The target is a ubiquitin-like domain-containing protein from the fish group Percomorphaceae. The binding site spans several of its strands and the adjoining loops, where hydrophobic side chains lie among polar and charged ones.

Target sequence: MGKLYQVMVHGLRGEKTLIDLCNTEEQMQKMTVRQLKEKIAEKLPQTAGQENLRLIFTDKQLNEDAKPLSEYGIQHMSVIQLVIKVPGGLTA

Starting design, a 69-residue minibinder: QGPSFDDIVIAFLRDFKRYGRKNPDRMYRVQRRRLEELKNRGILSPEEVEQMRYILENYREYYKERLNQ

Folding the sequences together gives this model.
């Protein structure tokens, strides 16, 4: 078995879920945000199809589906924060 | 219209990245006060406050782990 690349996903209520990404460095260098979202949806089905769900790494949203994770600086055991997009909280 | 929850989250996390790496526990306390102020002013809903509380706890632990590296 090759080297296992993983990330830790922090859920909306503090849940921590380890997500297996791939098992070669070549695959890790090519993995995109879209592919990450697909793997998250496989492990956490409640996130599938959630248009208001955001993935954040440190201070950056992962909003370019075709962009490689490596261009965001994501690596083995990086932490991905899930956030639900909601209105700003002010009410009329 | 005020800032979205996404905007608030990014601003909090940017400050954590910039100022919290050397003392994550202190940064957590500062940001929890900011969070309470936003709640008291009605800027964030209770669900948004709860979500942000978990986010701040996670980032405190994240940077504490790195501080020990």

At the start, the binder's helix 1 meets target R54, I56, D59, V83, K85 and V86. Its helix 3 meets target H10, R13, G14, T58 and several residues from V79 to V86. All structures here are predictions, and every binding outcome is inferred from them rather than measured. Each trial makes one change to the running best, and only improvements are carried forward.

## Trial 1: Y54F

Y54F, in helix 3, is predicted to bind about as well as the starting design, which remains the running best. Tyrosine rests against target R13 and G14, while phenylalanine touches only R13, and binder F5 leaves target V86. The hydroxyl seems to add little.

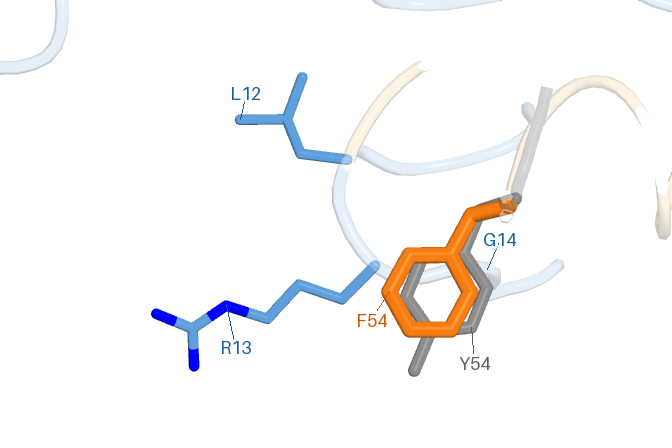
Y54F, with the old side chain in gray, the new one in orange, and target L12, R13 and G14 in blue. Dashes in these pictures mark polar contacts in a single prediction; some don't hold up in repeat predictions, and the text doesn't count them.

## Trial 2: Y62V

Y62V, in helix 3, is predicted to stabilize the complex greatly and joins the running best. Valine keeps the tyrosine's contact with target V79, while in helix 1, binder L13 now packs against target I56 and binder K17 against target D59. The smaller side chain may let both helices settle more closely onto the site.

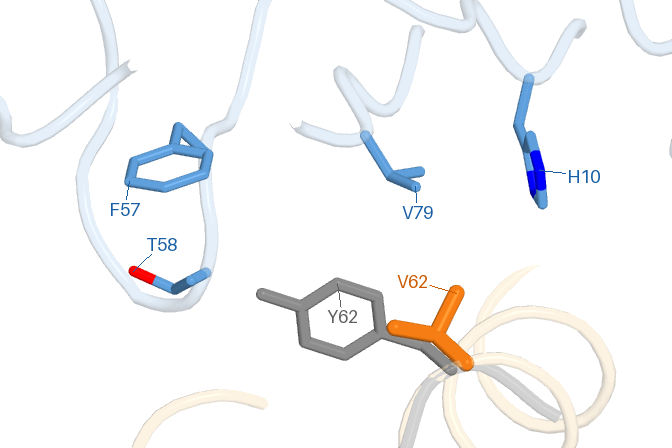
Y62V beside target H10, F57, T58 and V79.

## Trial 3: I10V

With I10V, in helix 1, the design is predicted to bind far worse. Isoleucine lies against target I56, whereas valine touches target Q61 instead. Binder L13 and K17 also lose their packing on target I56 and D59. Valine, one carbon smaller, may be too short to hold this hydrophobic patch together.

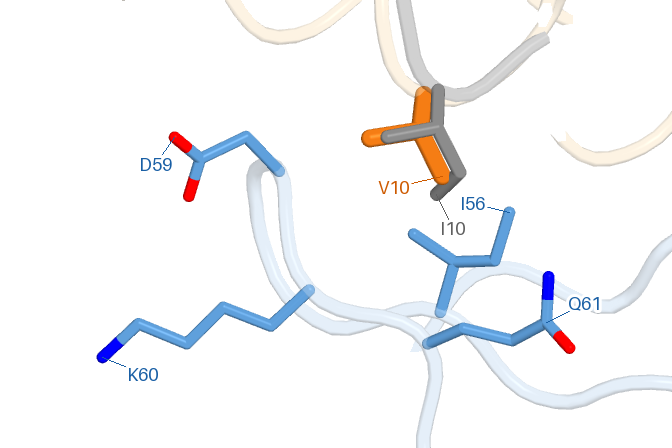
I10V with target I56, D59, K60 and Q61.

## Trial 4: R21P

R21P, in a binder loop, is predicted to destabilize the complex severely. Neither residue has a lasting contact with the target, yet binder L13 shifts from target I56 to T58, binder R14 replaces K17 in packing against target D59, and binder Q51 leaves target V83. Proline restricts the backbone and may reshape the loop, displacing the helices.

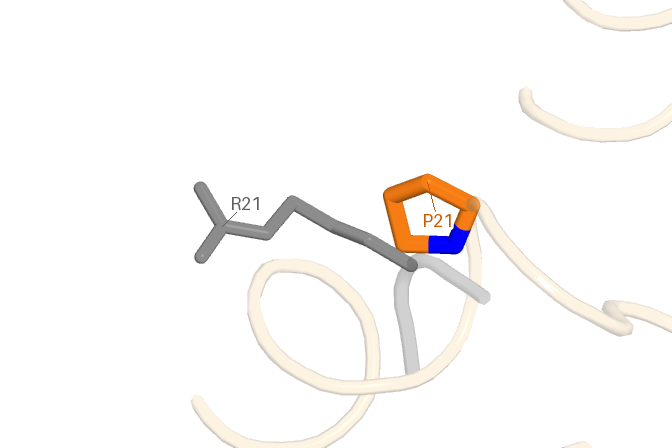
R21P, with no target residue near enough to draw.

## Trial 5: E48K

E48K, in helix 3, makes the design less likely to bind, by the model. Lysine keeps the glutamate's packing on target V86 and adds a hydrogen bond to its backbone, but binder K17 stops packing on target D59. The negative charge may be worth more than the added bond, perhaps because V86 follows the target's positive K85.

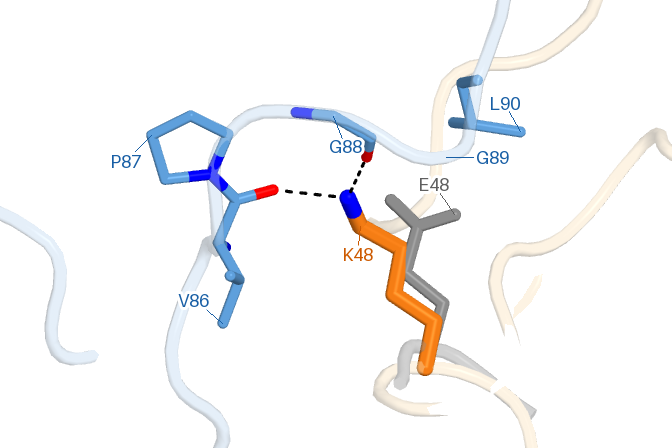
E48K beside the target stretch from V86 to L90.

## Trial 6: N58T

N58T, in helix 3, is predicted to bind worse. Like asparagine, threonine touches target H10 and hydrogen bonds to H10 and Q81, but neighboring binder Y59 loses its packing on Q81. A side chain that branches close to the backbone may fit awkwardly here.

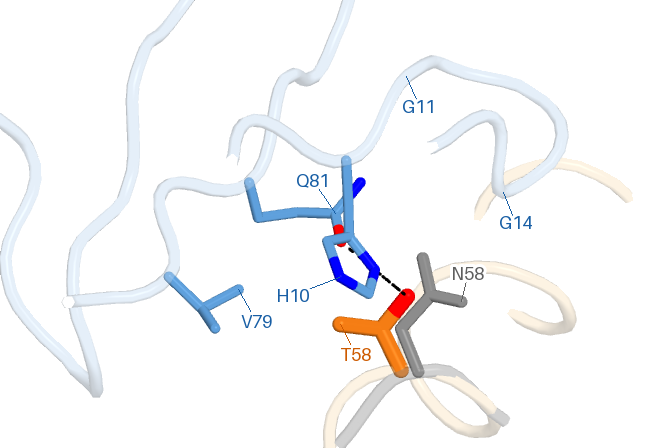
N58T among target H10, G11, G14, V79 and Q81.

## Trial 7: L44F

L44F, in a binder loop, leaves predicted binding essentially unchanged and is not kept. Neither side chain engages the target consistently. Elsewhere, binder I55 takes over from V9 against target V83, and binder F5 reaches target K85, shifts that may balance out.

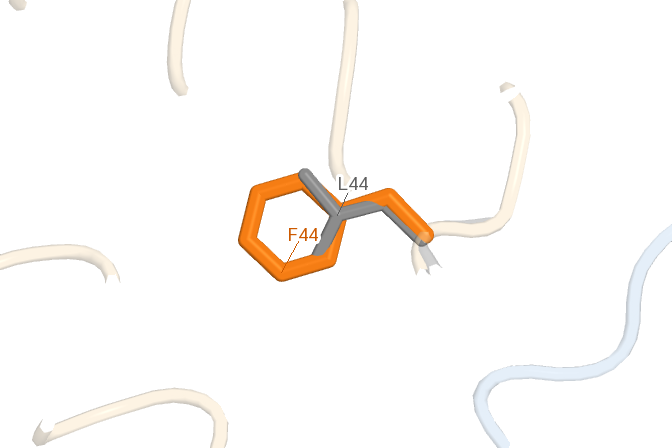
L44F, with no target residue within drawing range.

## Trial 8: E48L

E48L is predicted to destabilize the complex. Leucine sits against target V86 as glutamate does, but the salt bridge from binder D6 to target R54 disappears, as does the packing of binder L13 and K17. Since lysine also falls short, the acidic group may matter at this helix 3 position, though its direct contacts do not show why.

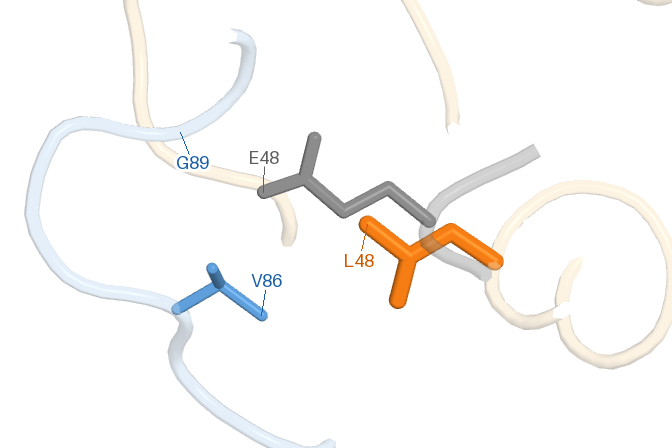
E48L near target V86 and G89.

## Trial 9: E50P

With E50P, in helix 3, the design is far less likely to bind, by the model. Position 50 makes no regular target contact before or after, but binder Q51 comes off target V83, and binder L13 and K17 lose their packing. Proline cannot donate a backbone hydrogen bond, so it probably distorts the helix next to Q51.

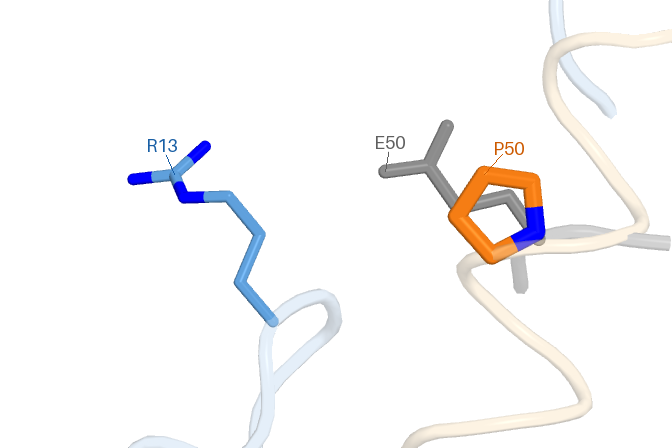
E50P with target R13.

## Trial 10: L13N

L13N, in helix 1, is predicted to bind much worse. Leucine's hydrophobic contact with target I56 gives way to a hydrogen bond from asparagine to the backbone of target T58. Binder Y59 and V62 also come away from target Q81 and V79. A polar bond appears to be a poor substitute for covering I56.

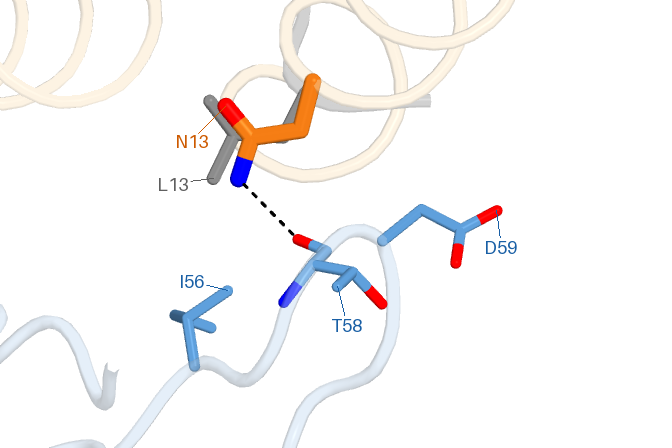
L13N facing target I56, T58 and D59.

## Trial 11: I55V

I55V, in helix 3, is predicted to bind better, so the running best now carries Y62V and I55V. Both side chains rest on target Q81, and binder D6 now packs against its salt-bridge partner, target R54. As at position 62, trimming a side chain while keeping its contact may ease the fit.

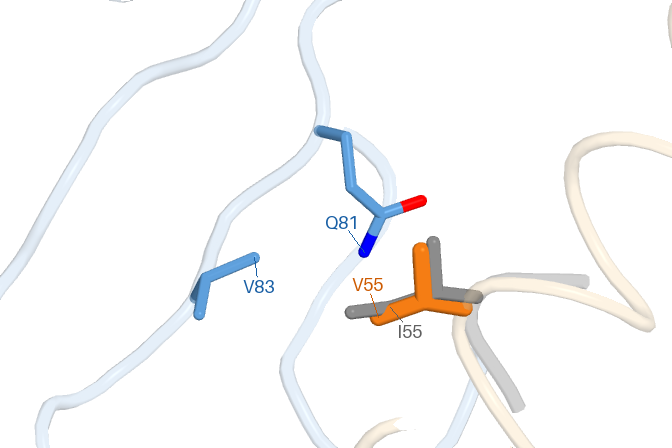
I55V next to target Q81 and V83.

## Trial 12: I10V

I10V, now made on the updated running best, is predicted to destabilize the complex plainly, though less severely than in trial 3. Valine gives up the isoleucine's contact with target I56 and only grazes target D59 and Q61. Both trials suggest that position 10 needs enough length to reach I56.

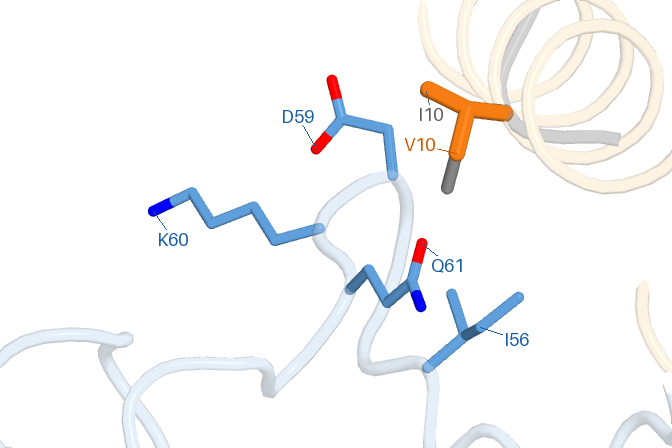
I10V near target I56, D59, K60 and Q61.

## Trial 13: D6V

D6V, in helix 1, leaves the design less likely to bind, by the model. Valine still touches target R54 but cannot form the aspartate's salt bridge. Binder F5 and Q51 lose target V83, and binder V9 replaces L13 on target I56. The charge pair may help position this end of the helix.

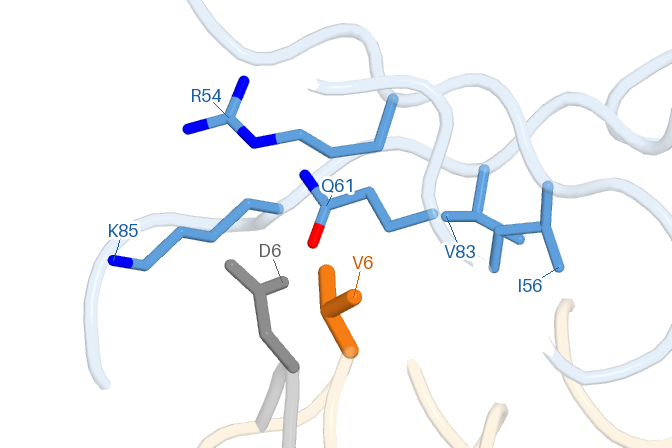
D6V with target R54, I56, Q61, V83 and K85.

## Trial 14: N58L

N58L is predicted to destabilize the complex greatly. Asparagine lies against target H10 and hydrogen bonds to target Q81, but with leucine the model cannot place the binder reliably, so there are no new contacts to interpret. A bulky side chain may crowd this spot, which would also fit the result for threonine.

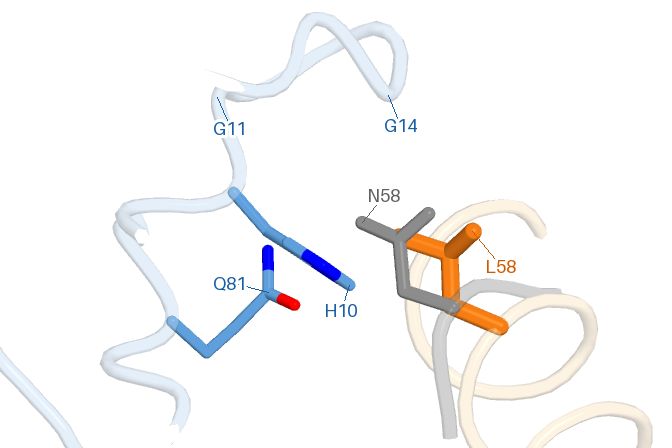
N58L beside target H10, G11, G14 and Q81.

## Trial 15: N58G

N58G is predicted to stabilize the complex and joins Y62V and I55V in the running best. Glycine merely brushes target H10 and gives up the asparagine's hydrogen bond to target Q81, so added contacts do not explain the gain. Taken with threonine and leucine, it suggests that room matters more here than hydrogen bonding, even though glycine usually weakens a helix.

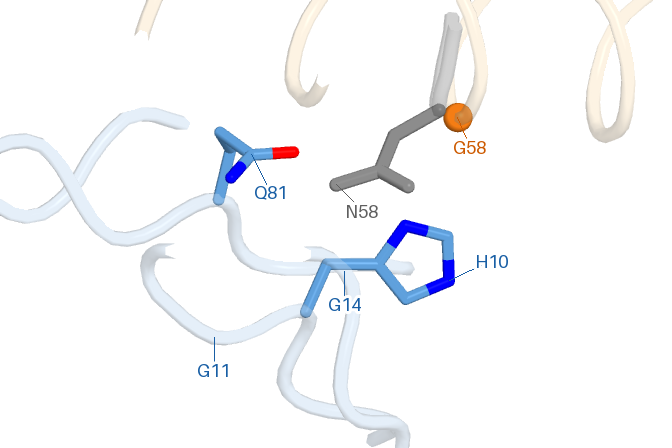
N58G beside target H10, G11, G14 and Q81.

## Trial 16: Y54F

Y54F, made on this newer design, has no appreciable effect on predicted binding, and the running best keeps its tyrosine. Either ring lies against target R13. As in trial 1, the ring appears to supply the contact without help from the hydroxyl.

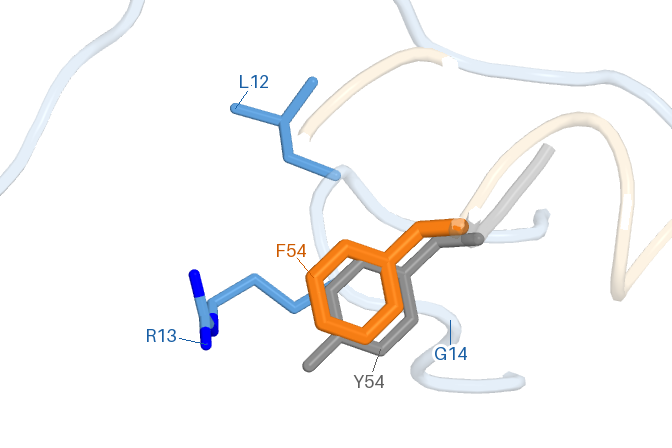
Y54F with target L12, R13 and G14.

## Trial 17: Y59L

Y59L, in helix 3, is predicted to bind far worse. Tyrosine packs against target T58 and Q81 and hydrogen bonds to the T58 backbone, whereas leucine scarcely reaches Q81. Binder V9 and I10 also lose target V83 and I56. This tyrosine looks like an anchor, although removing ring and hydroxyl together does not show which matters more.

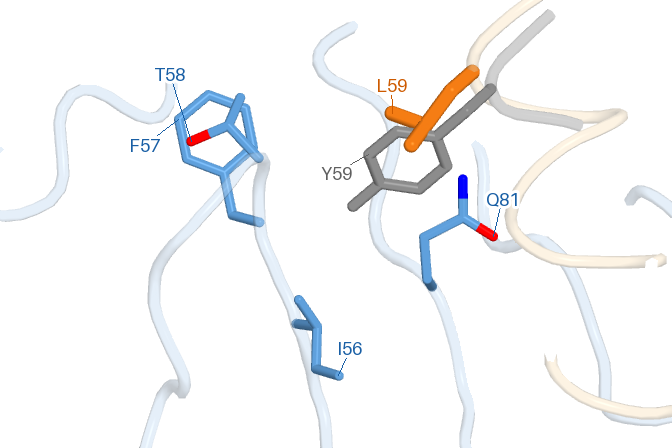
Y59L among target I56, F57, T58 and Q81.

## Trial 18: D6V

D6V, tried with N58G in place, makes binding less likely, by the model. Valine touches target R54 and K85, but the salt bridge to R54 is gone, as is the packing of binder F5, L13 and Y59 on target V83, I56 and T58, respectively. A new salt bridge from binder R14 to target D59 apparently does not compensate.

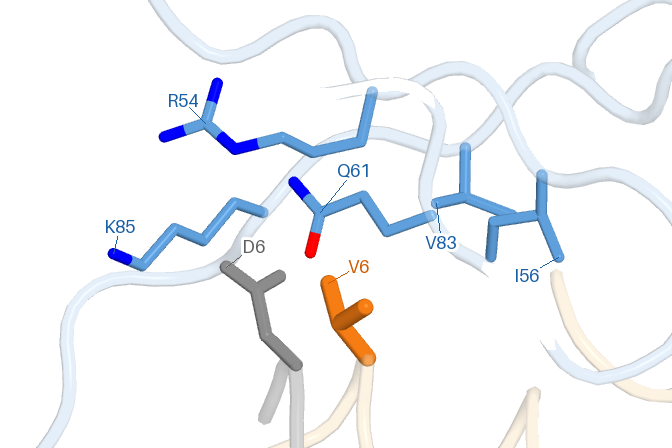
D6V near target R54, I56, Q61, V83 and K85.

## The final design and what the target favors

The best design overall comes from trial 15 and carries I55V, N58G and Y62V. It is predicted to bind far better than the starting design, and its interface is modelled with confidence.

Final sequence: QGPSFDDIVIAFLRDFKRYGRKNPDRMYRVQRRRLEELKNRGILSPEEVEQMRYVLEGYREVYKERLNQ

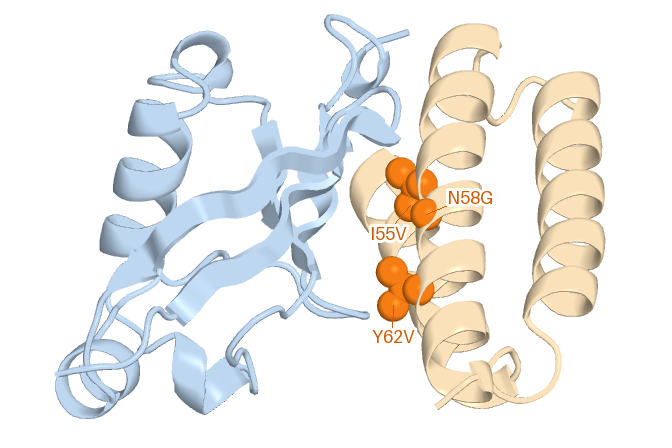
The final complex, with the target in pale blue, the binder in pale orange and the changes I55V, N58G and Y62V as orange spheres.

On binder helix 1, the predictions favor hydrophobic side chains long enough to cover target I56, as I10 and L13 are, and an acidic D6 to pair with target R54. Binder F5 and V9 cover target V83, and binder K17 pairs with target D59, though no trial changes these positions.

On helix 3, they favor tyrosine at 59, reaching target T58 and Q81, with small residues around it: valine at 55 against target Q81, glycine at 58 beside target H10, and valine at 62 against target V79. Tyrosine and phenylalanine serve about equally at 54, against target R13, and glutamate is preferred to lysine or leucine at 48. Binder Q51 touches target V83 and hydrogen bonds to the I84 backbone, while binder E61 pairs with target K16, but neither is tested.

The predictions argue against shortening binder I10, making L13 polar, removing the charge of D6, replacing Y59 with leucine or crowding position 58. They also disfavor proline at 21 and 50, even though neither position is in steady contact with the target.